# Fitting a nanobody to a bacterial carbohydrate kinase

The target is a bacterial carbohydrate kinase PfkB domain-containing protein, possibly a single domain of it: MKKIETIEDMDKYGKKIIEMGAQNAIVSYGKKGSMFFSKDGHSYISEEIHVNEVVNSVACRDAMISGFIGTLARTSDTLEAYKVAVAAATATAEVLDLPTREEIEKIIPKVVINQFS

The starting binder is a nanobody of 121 residues: EVQLVESGGGTVQPGGSLRLSCEVSGTNIRIIRMGWDRQAPGKQRELVATIRNNNSINYADSVKGRFAISRDKDKNTVYLEMNNLKPEDTAVYYCDVFWYRVNGIPPRRSWGQGTQVTVSS

Modelled complex:
């Protein structure tokens, strides 16, 4: 276990990753949630979106990373990139196949991100 | 675990007003965000309004200018004032909170049981 048992511990862990030199960090919690850290000194937390069943957590993580990197490259907006990353992971959890761009775009408005600290 | 107690729903004529409230309670909890969802028959549940612990507020486009969300920090209570109600506002409205237990379980999103709002003459 990565020594993370609470949201407060995850907040400290993610901020430490940034202090160690990372530009951005996404840290998962539970099956459907994550936190986002960047050099702005704040942490952000996504709310889980209700899905019936998560079939493949590895595919969800891969979709999140791809959505983040692709959006960051296109927009240079880290919070927008994180929002799209969450939507991509959620869309992947909802389908048996790979999600379409349209499926991801339908989820983007449902993504809720809050500043945590 | 949290308990959510909603009130204030009912039937009104078009153009009328209603005020919803939701009291949130639980042991050693922190509220990250409070809000309201609604679900009309045959439609997907949609987020209507949110208020974050930093007082940041968001509304669905369909209710901007007509609905107002607010909260009482001391009582962990969120309100939704709904004005100029229209038939398309007819739905079950759910209190919707994102919270965590201090030094405990990961953050969770919880919904209330829902309160019916019906707009018809």
């Amino acid at each position: 276990m990565k020594k993370i048992e609470t949201i407060e511990d995850m907040d400290k862990y993610g901020k430490k990753i940034i202090e160690m030199g990372a530009q951005n960090a996404i840290v998962s919690y539970g099956k459907k949630g994550s936190m986002f850290f960047s050099k702005d000194g704040h942490s952000y937390i996504s709310e889980e979106i209700h899905v019936n069943e998560v079939v493949n957590s590895v595919a969800c993580r891969d979709a999140m990373i791809s959505g983040f990197i692709g959006t960051l490259a296109r927009t240079s907006d880290t919070l927008e990139a994180y929002k799209v990353a969450v939507a991509a992971a959620t869309a992947t959890a909802e389908v048996l196949d790979l999600p379409t761009r349209e499926e991801i775009e339908k989820i983007i408005p449902k993504v809720v991100i809050n500043q945590f600290s | 675990e949290v308990q959510l107690v909603e009130s204030g729903g009912g039937t009104v004529q078009p153009g009328g007003s209603l005020r919803l409230s939701c009291e949130v309670s639980g042991t050693n909890i922190r509220i990250i965000r409070m809000g309201w969802d609604r679900q009309a028959p045959g439609k997907q549940r949609e987020l209507v309004a949110t208020i974050r612990n930093n007082n940041s507020i968001n509304y669905a486009d369909s209710v901007k200018g007509r609905f107002a969300i607010s909260r009482d920090k001391d009582k962990n209570t969120v309100y939704l004032e709904m004005n100029n109600l229209k038939p398309e506002d007819t739905a079950v409205y759910y209190c919707d909170v994102f919270w965590y237990r201090v030094n405990g379980i990961p953050p969770r999103r919880s919904w209330g049981q829902g309160t019916q709002v019906t707009v018809s003459s």

The site brings together the target's N-terminal loop and helix (Glu5 to Glu8), a loop bearing Tyr29, a strand running from Ile45 to Glu47, and the C-terminal strand that includes Asn114 and Phe116. It offers hydrophobic side chains bordered by acidic and polar ones, and the nanobody meets it with all three of its binding loops, the CDRs. Residues are numbered sequentially along each chain, without an antibody numbering scheme.

Every structure and binding outcome here comes from computation rather than experiment. Each variant is built on the best design so far, the incumbent, and compared with it.

## Glu47 and the N-terminal loop

R33S with F98Q in the binder is predicted to weaken binding sharply. In the starting design, Arg33 of CDR1 forms a salt bridge with the target's Glu47, while Phe98 of CDR3 rests against Ile45 and Glu47. The variant cannot be placed reliably on the target. Serine gives up the charge and glutamine the aromatic ring, and either loss could be responsible.

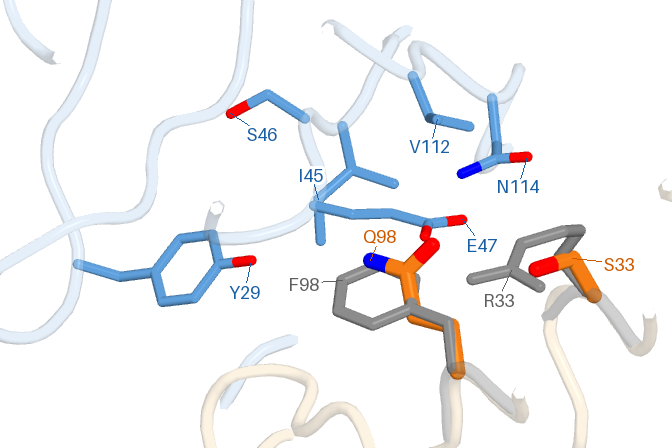
R33S and F98Q overlaid on the starting pose near the target's Ile45 and Glu47, with old side chains in gray, new ones in orange and target residues in blue. Only one of the repeated predictions is pictured each time, with dashes for its possible hydrogen bonds; the discussion ignores those that don't recur across predictions.

N28F with I105L appears to improve binding in the model, and this variant becomes the incumbent. Position 28 in CDR1 has no lasting contact with either side chain. In CDR3, Ile105 has none either, but Leu105 settles against the target's Glu5, Thr6 and Ile7. Leucine branches farther from the backbone, which may suit this surface, although a contribution from Phe28 cannot be excluded.

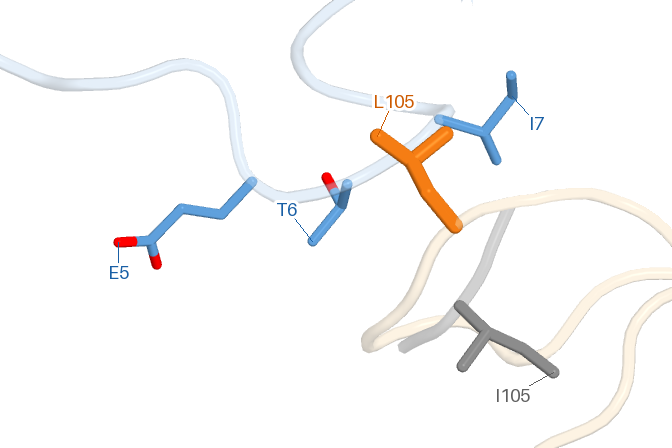
I105L beside the target's Glu5, Thr6 and Ile7.

## CDR2 and the tip of CDR3

For the variant with R52Y and N54L, predicted affinity falls below the incumbent's. Both positions are in CDR2. Arg52 lies against the target's Asn114 and hydrogen-bonds to it and to the backbone of Ile113, while Asn54 hydrogen-bonds to Gln115. No dependable pose emerges after the replacements. Leucine's side chain cannot form hydrogen bonds and tyrosine is less flexible than arginine, so the pair probably suits this polar strand edge poorly.

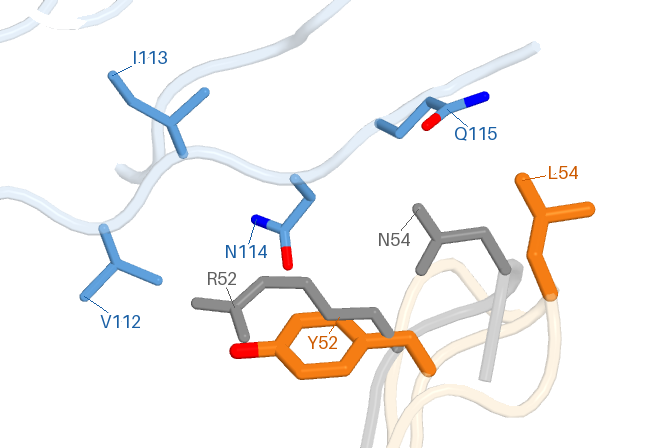
R52Y and N54L along the target's Val112, Ile113, Asn114 and Gln115.

According to the prediction, the G104K variant binds about as well as the incumbent, and it is not kept. Gly104 in CDR3 only grazes the target's Glu5, Thr6 and Ile7, and lysine does the same. A positive charge near Glu5 might look useful, but no salt bridge appears.

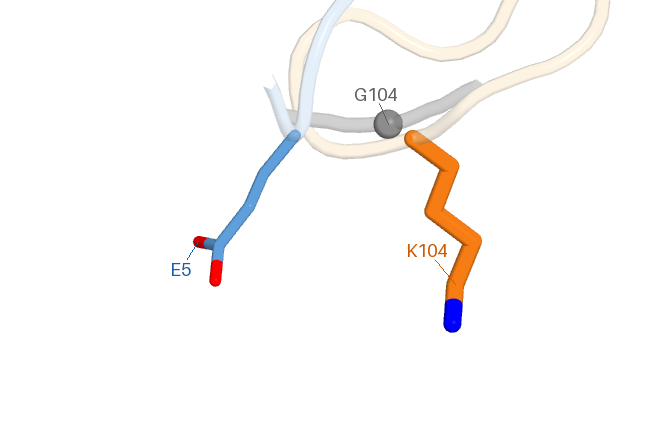
G104K near the target's Glu5.

N53S in the binder's CDR2 weakens computed binding. Neither asparagine nor serine keeps up a contact with the target, and the only change noted elsewhere is that Phe98 gains contact with the target's Ser46. The contacts do not explain the decline.

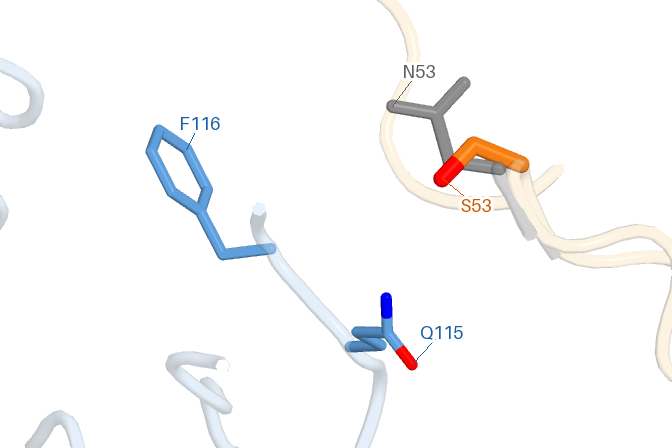
N53S with the target's Gln115 and Phe116.

## The hydrophobic patch and its rim

I32L with L105I appears to impair predicted binding severely. Ile32 of CDR1 nestles against the target's Ile45, Asn114 and Phe116, and Leu105 covers Glu5 to Ile7. Although each replacement merely swaps isomers, the model finds no convincing arrangement for the complex. The starting design docks with Ile105, which hints that position 32 is sensitive to shape, but I32L is not tested alone.

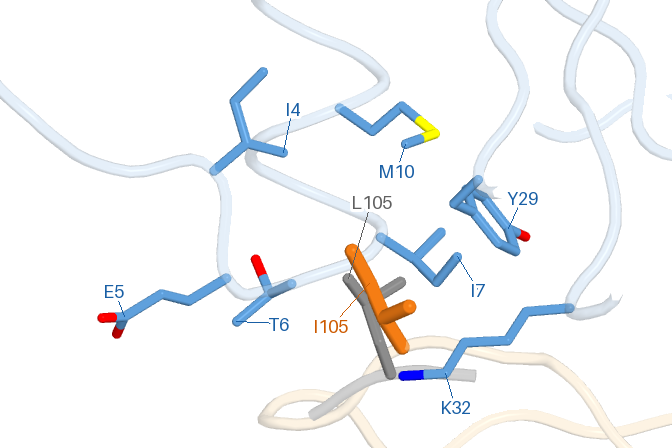
L105I near the target's Glu5, Thr6 and Ile7.

With R33L and Y100R, expected affinity drops far below the incumbent's. Arg33 pairs with the target's Glu47, while Tyr100 in CDR3 lies on Ile7, Glu8 and Phe116 and hydrogen-bonds to Glu8. The variant's position on the target is uncertain. Leucine cannot supply the salt bridge, and arginine, though opposite in charge to Glu8, may be a poor substitute for a ring over hydrophobic neighbours.

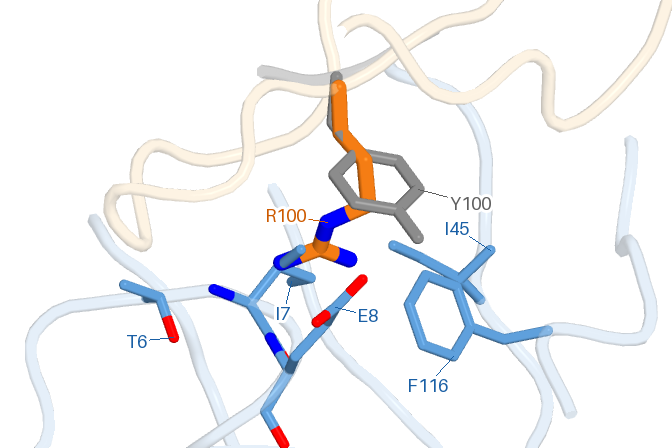
Y100R overlaid on the incumbent's pose, by the target's Ile7, Glu8 and Phe116.

The variant combining R101N and G104K is predicted to bind better than the incumbent, and takes its place. Position 101 in CDR3 holds no persistent contact before or after, and Lys104 again only skims the target's Glu5 to Ile7. Since G104K alone makes little difference on the same background, the gain probably involves R101N, by itself or together with the lysine. The contacts reveal no mechanism.

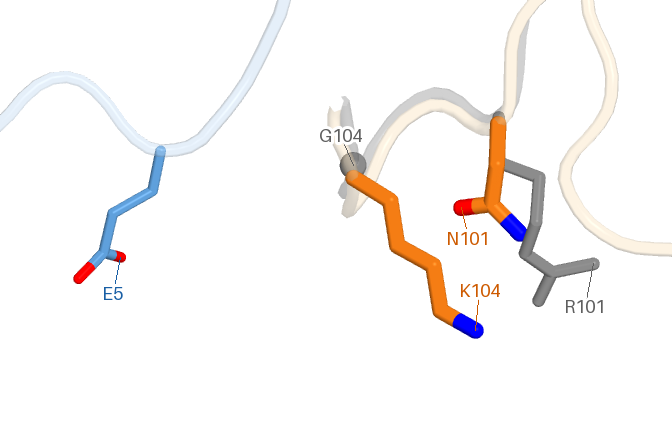
R101N and G104K, with the target's Glu5.

## Around Ile45 and Glu47

F98V with R109N in the binder greatly weakens modelled binding. Phe98 spans the target's Ile45 and Glu47, and Arg109, also in CDR3, forms its own salt bridge with Glu47. The variant yields no trustworthy pose. Valine is hydrophobic but much shorter than phenylalanine, and asparagine is neutral, so lost packing and lost charge pairing are both plausible causes.

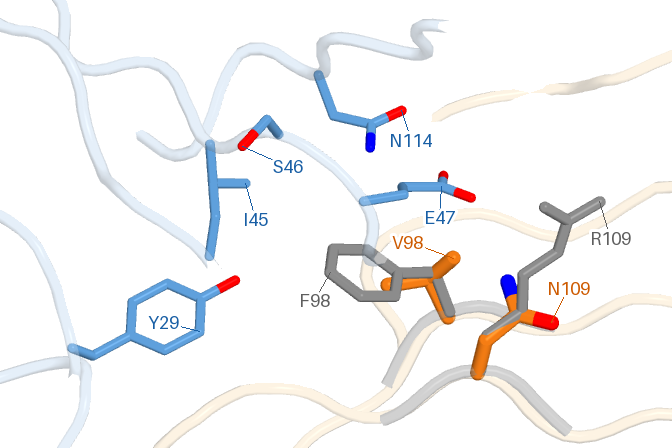
F98V and R109N overlaid on the incumbent's pose, facing the target's Ile45, Ser46 and Glu47.

I32E with L105K appears to impair binding heavily in the prediction. The binder's Ile32 sits against the target's Ile45, Asn114 and Phe116, and Leu105 against Glu5 to Ile7. With both charged, the model cannot settle on a placement. Burying a charge beside hydrophobic side chains is usually costly, and that may apply at either position.

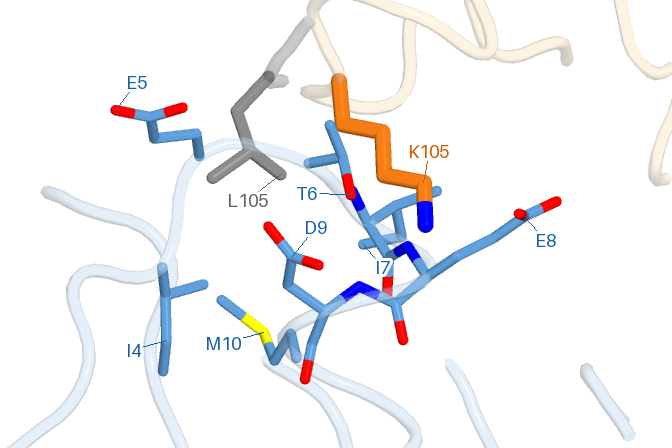
L105K overlaid on the incumbent's pose, alongside the target's Glu5, Thr6, Ile7 and Glu8.

For F98Y alone, computed affinity decreases relative to the incumbent. The binder's Tyr98 still touches the target's Glu47 but no longer Ile45. In addition, Arg33 stops packing against Glu47 and Arg109 loses its salt bridge. The added hydroxyl seems to disturb a closely fitted cluster, showing how a small replacement can cost contacts made by other residues.

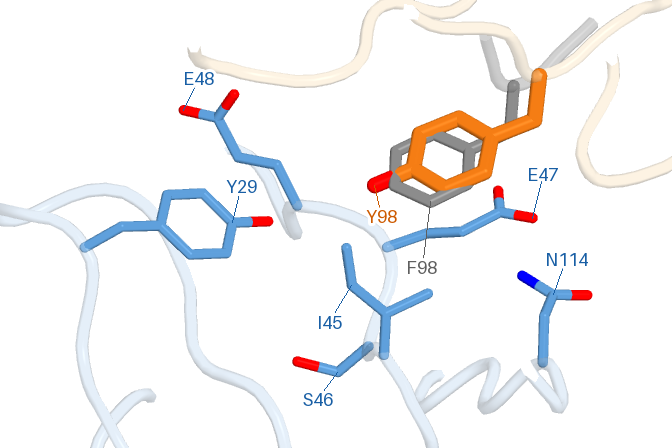
F98Y near the target's Ile45, Ser46 and Glu47.

## Pro107 and the strand contacts

According to the prediction, the variant with K104S and P107V binds far worse than the incumbent. Lys104 is peripheral, whereas Pro107 in CDR3 fits against the target's Ile7, Tyr29 and Ile45. No reliable complex is obtained. Because position 104 accepts both glycine and lysine, suspicion falls on the loss of proline's compact ring and backbone constraint, though this pair cannot establish that.

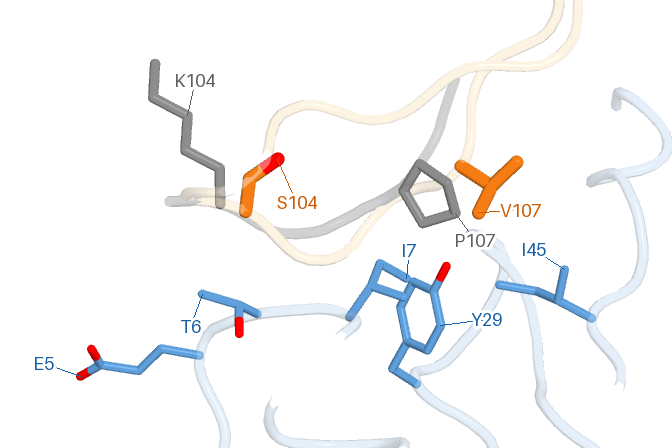
K104S and P107V with the target's Glu5, Ile7, Tyr29 and Ile45.

P107F in the binder is expected to weaken binding. Phenylalanine keeps contact with the target's Ile7 and Ile45 and reaches Met35 and Phe116, but gives up Tyr29. Meanwhile, the binder's Arg52 loses its packing against Asn114 and its hydrogen bond to the Ile113 backbone. The larger ring may shift the nanobody, gaining local contact at the expense of the overall fit.

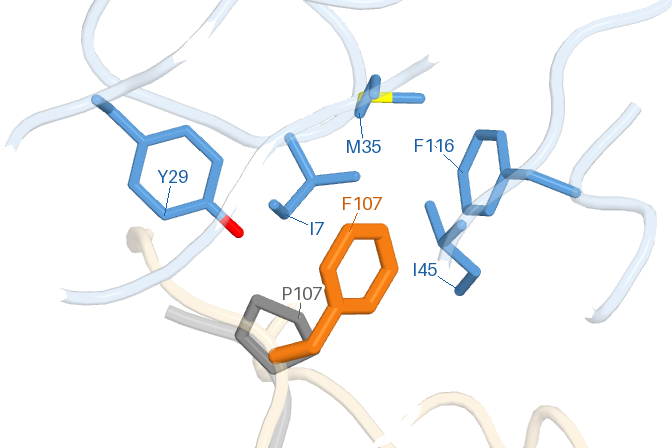
P107F among the target's Ile7, Tyr29, Met35, Ile45 and Phe116.

R52Y with F98V appears to impair modelled binding markedly. The pair removes the arginine that hydrogen-bonds to the target's Ile113 and Asn114, along with the ring that covers Ile45 and Glu47, and the docking becomes uncertain. Each replacement has already featured in a variant predicted to be weaker, but never alone, so their shares remain unknown.

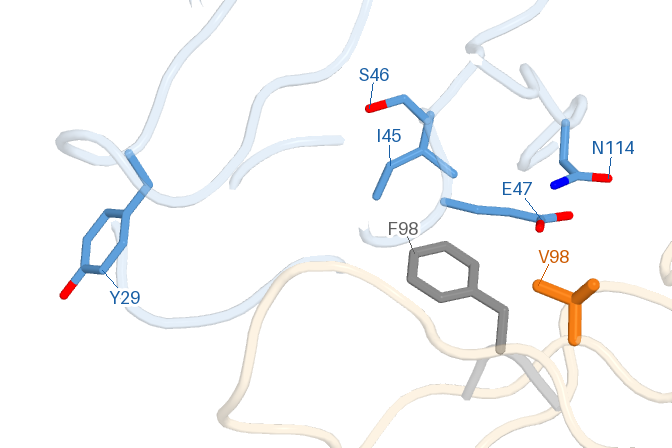
F98V near the target's Ile45, Ser46 and Glu47.

With R33E and Y100R, predicted affinity is much lower than the incumbent's. The binder's Arg33, partner to the target's Glu47, becomes an acid that would likely repel it. Tyr100, which rests on Ile7, Glu8 and Phe116, again loses its ring and hydroxyl. No credible pose results, and as Y100R accompanies it, the charge reversal cannot be singled out.

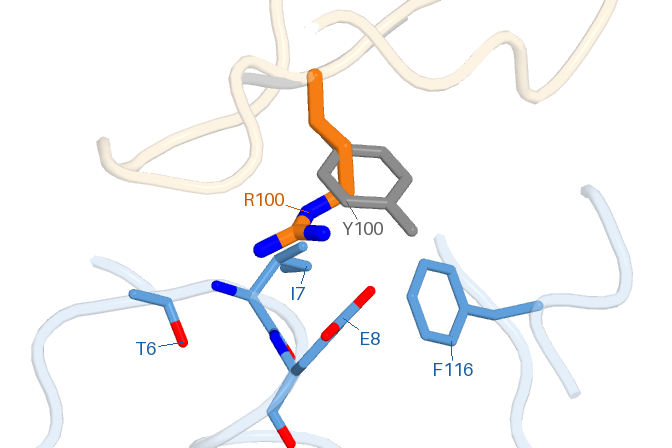
Y100R overlaid on the incumbent's pose, next to the target's Thr6, Ile7, Glu8 and Phe116.

The N53P variant is computed to bind better than the incumbent, and replaces it. Like asparagine, proline at this CDR2 position makes no sustained contact with the target, and neighbouring Arg52 even loses its hydrogen bond to the Ile113 backbone. The contacts do not account for the gain. Proline may steady a useful loop shape, an inference that also fits the poorer result with the more flexible serine.

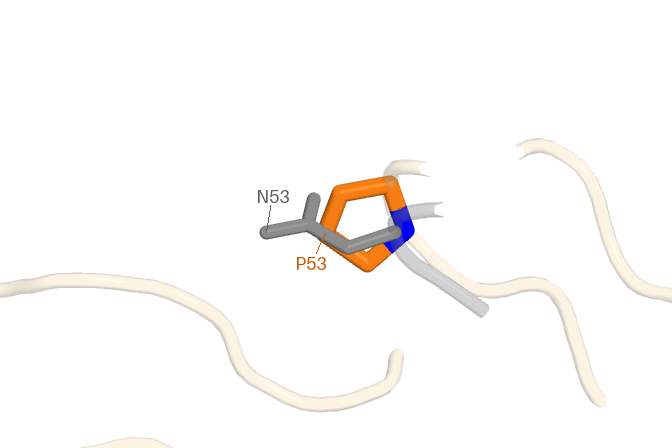
N53P, with no target residue close enough to be drawn.

## The whole interface

The best design carries N28F, N53P, R101N, G104K and I105L. It is predicted to bind far better than the starting nanobody, although confidence in its modelled interface is only moderate.

Its sequence is: EVQLVESGGGTVQPGGSLRLSCEVSGTFIRIIRMGWDRQAPGKQRELVATIRPNNSINYADSVKGRFAISRDKDKNTVYLEMNNLKPEDTAVYYCDVFWYNVNKLPPRRSWGQGTQVTVSS

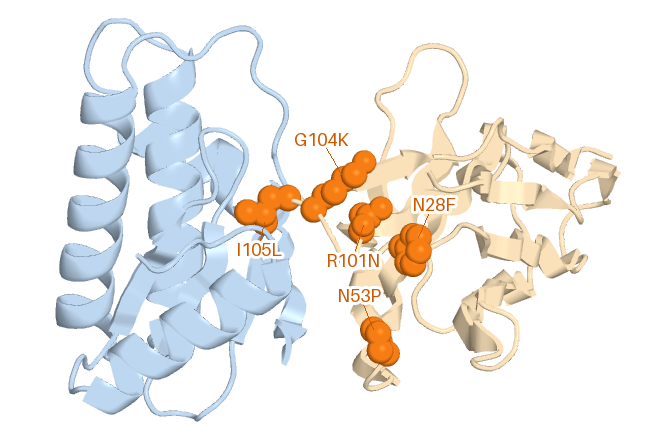
The final complex, with the target in pale blue, the binder in pale orange and side chains that differ from the start as orange spheres.

The predictions favor closely fitted hydrophobic side chains over the target's Ile7, Tyr29, Ile45 and Phe116. On the binder, that means isoleucine at 32, phenylalanine at 98, proline at 107 and leucine at 105, with the unvaried Pro106 against Tyr29. Tyrosine at 100 combines such packing with a hydrogen bond to Glu8. At the polar rim, the favored design keeps Arg33 and Arg109 paired with Glu47, and Arg52 hydrogen-bonded to Asn114. Support for most of these choices comes from paired replacements, so their individual importance is less certain than at 98 and 107.

Positions with little or no contact deserve attention too: the predictions favor proline over asparagine or serine at 53, and Asn101 together with Lys104. They argue against a hydroxyl on the ring at 98 and a bulky aromatic at 107 and, more tentatively, against charges on the hydrophobic patch, a smaller side chain at 98, or removal of the arginines that face Glu47 and Asn114.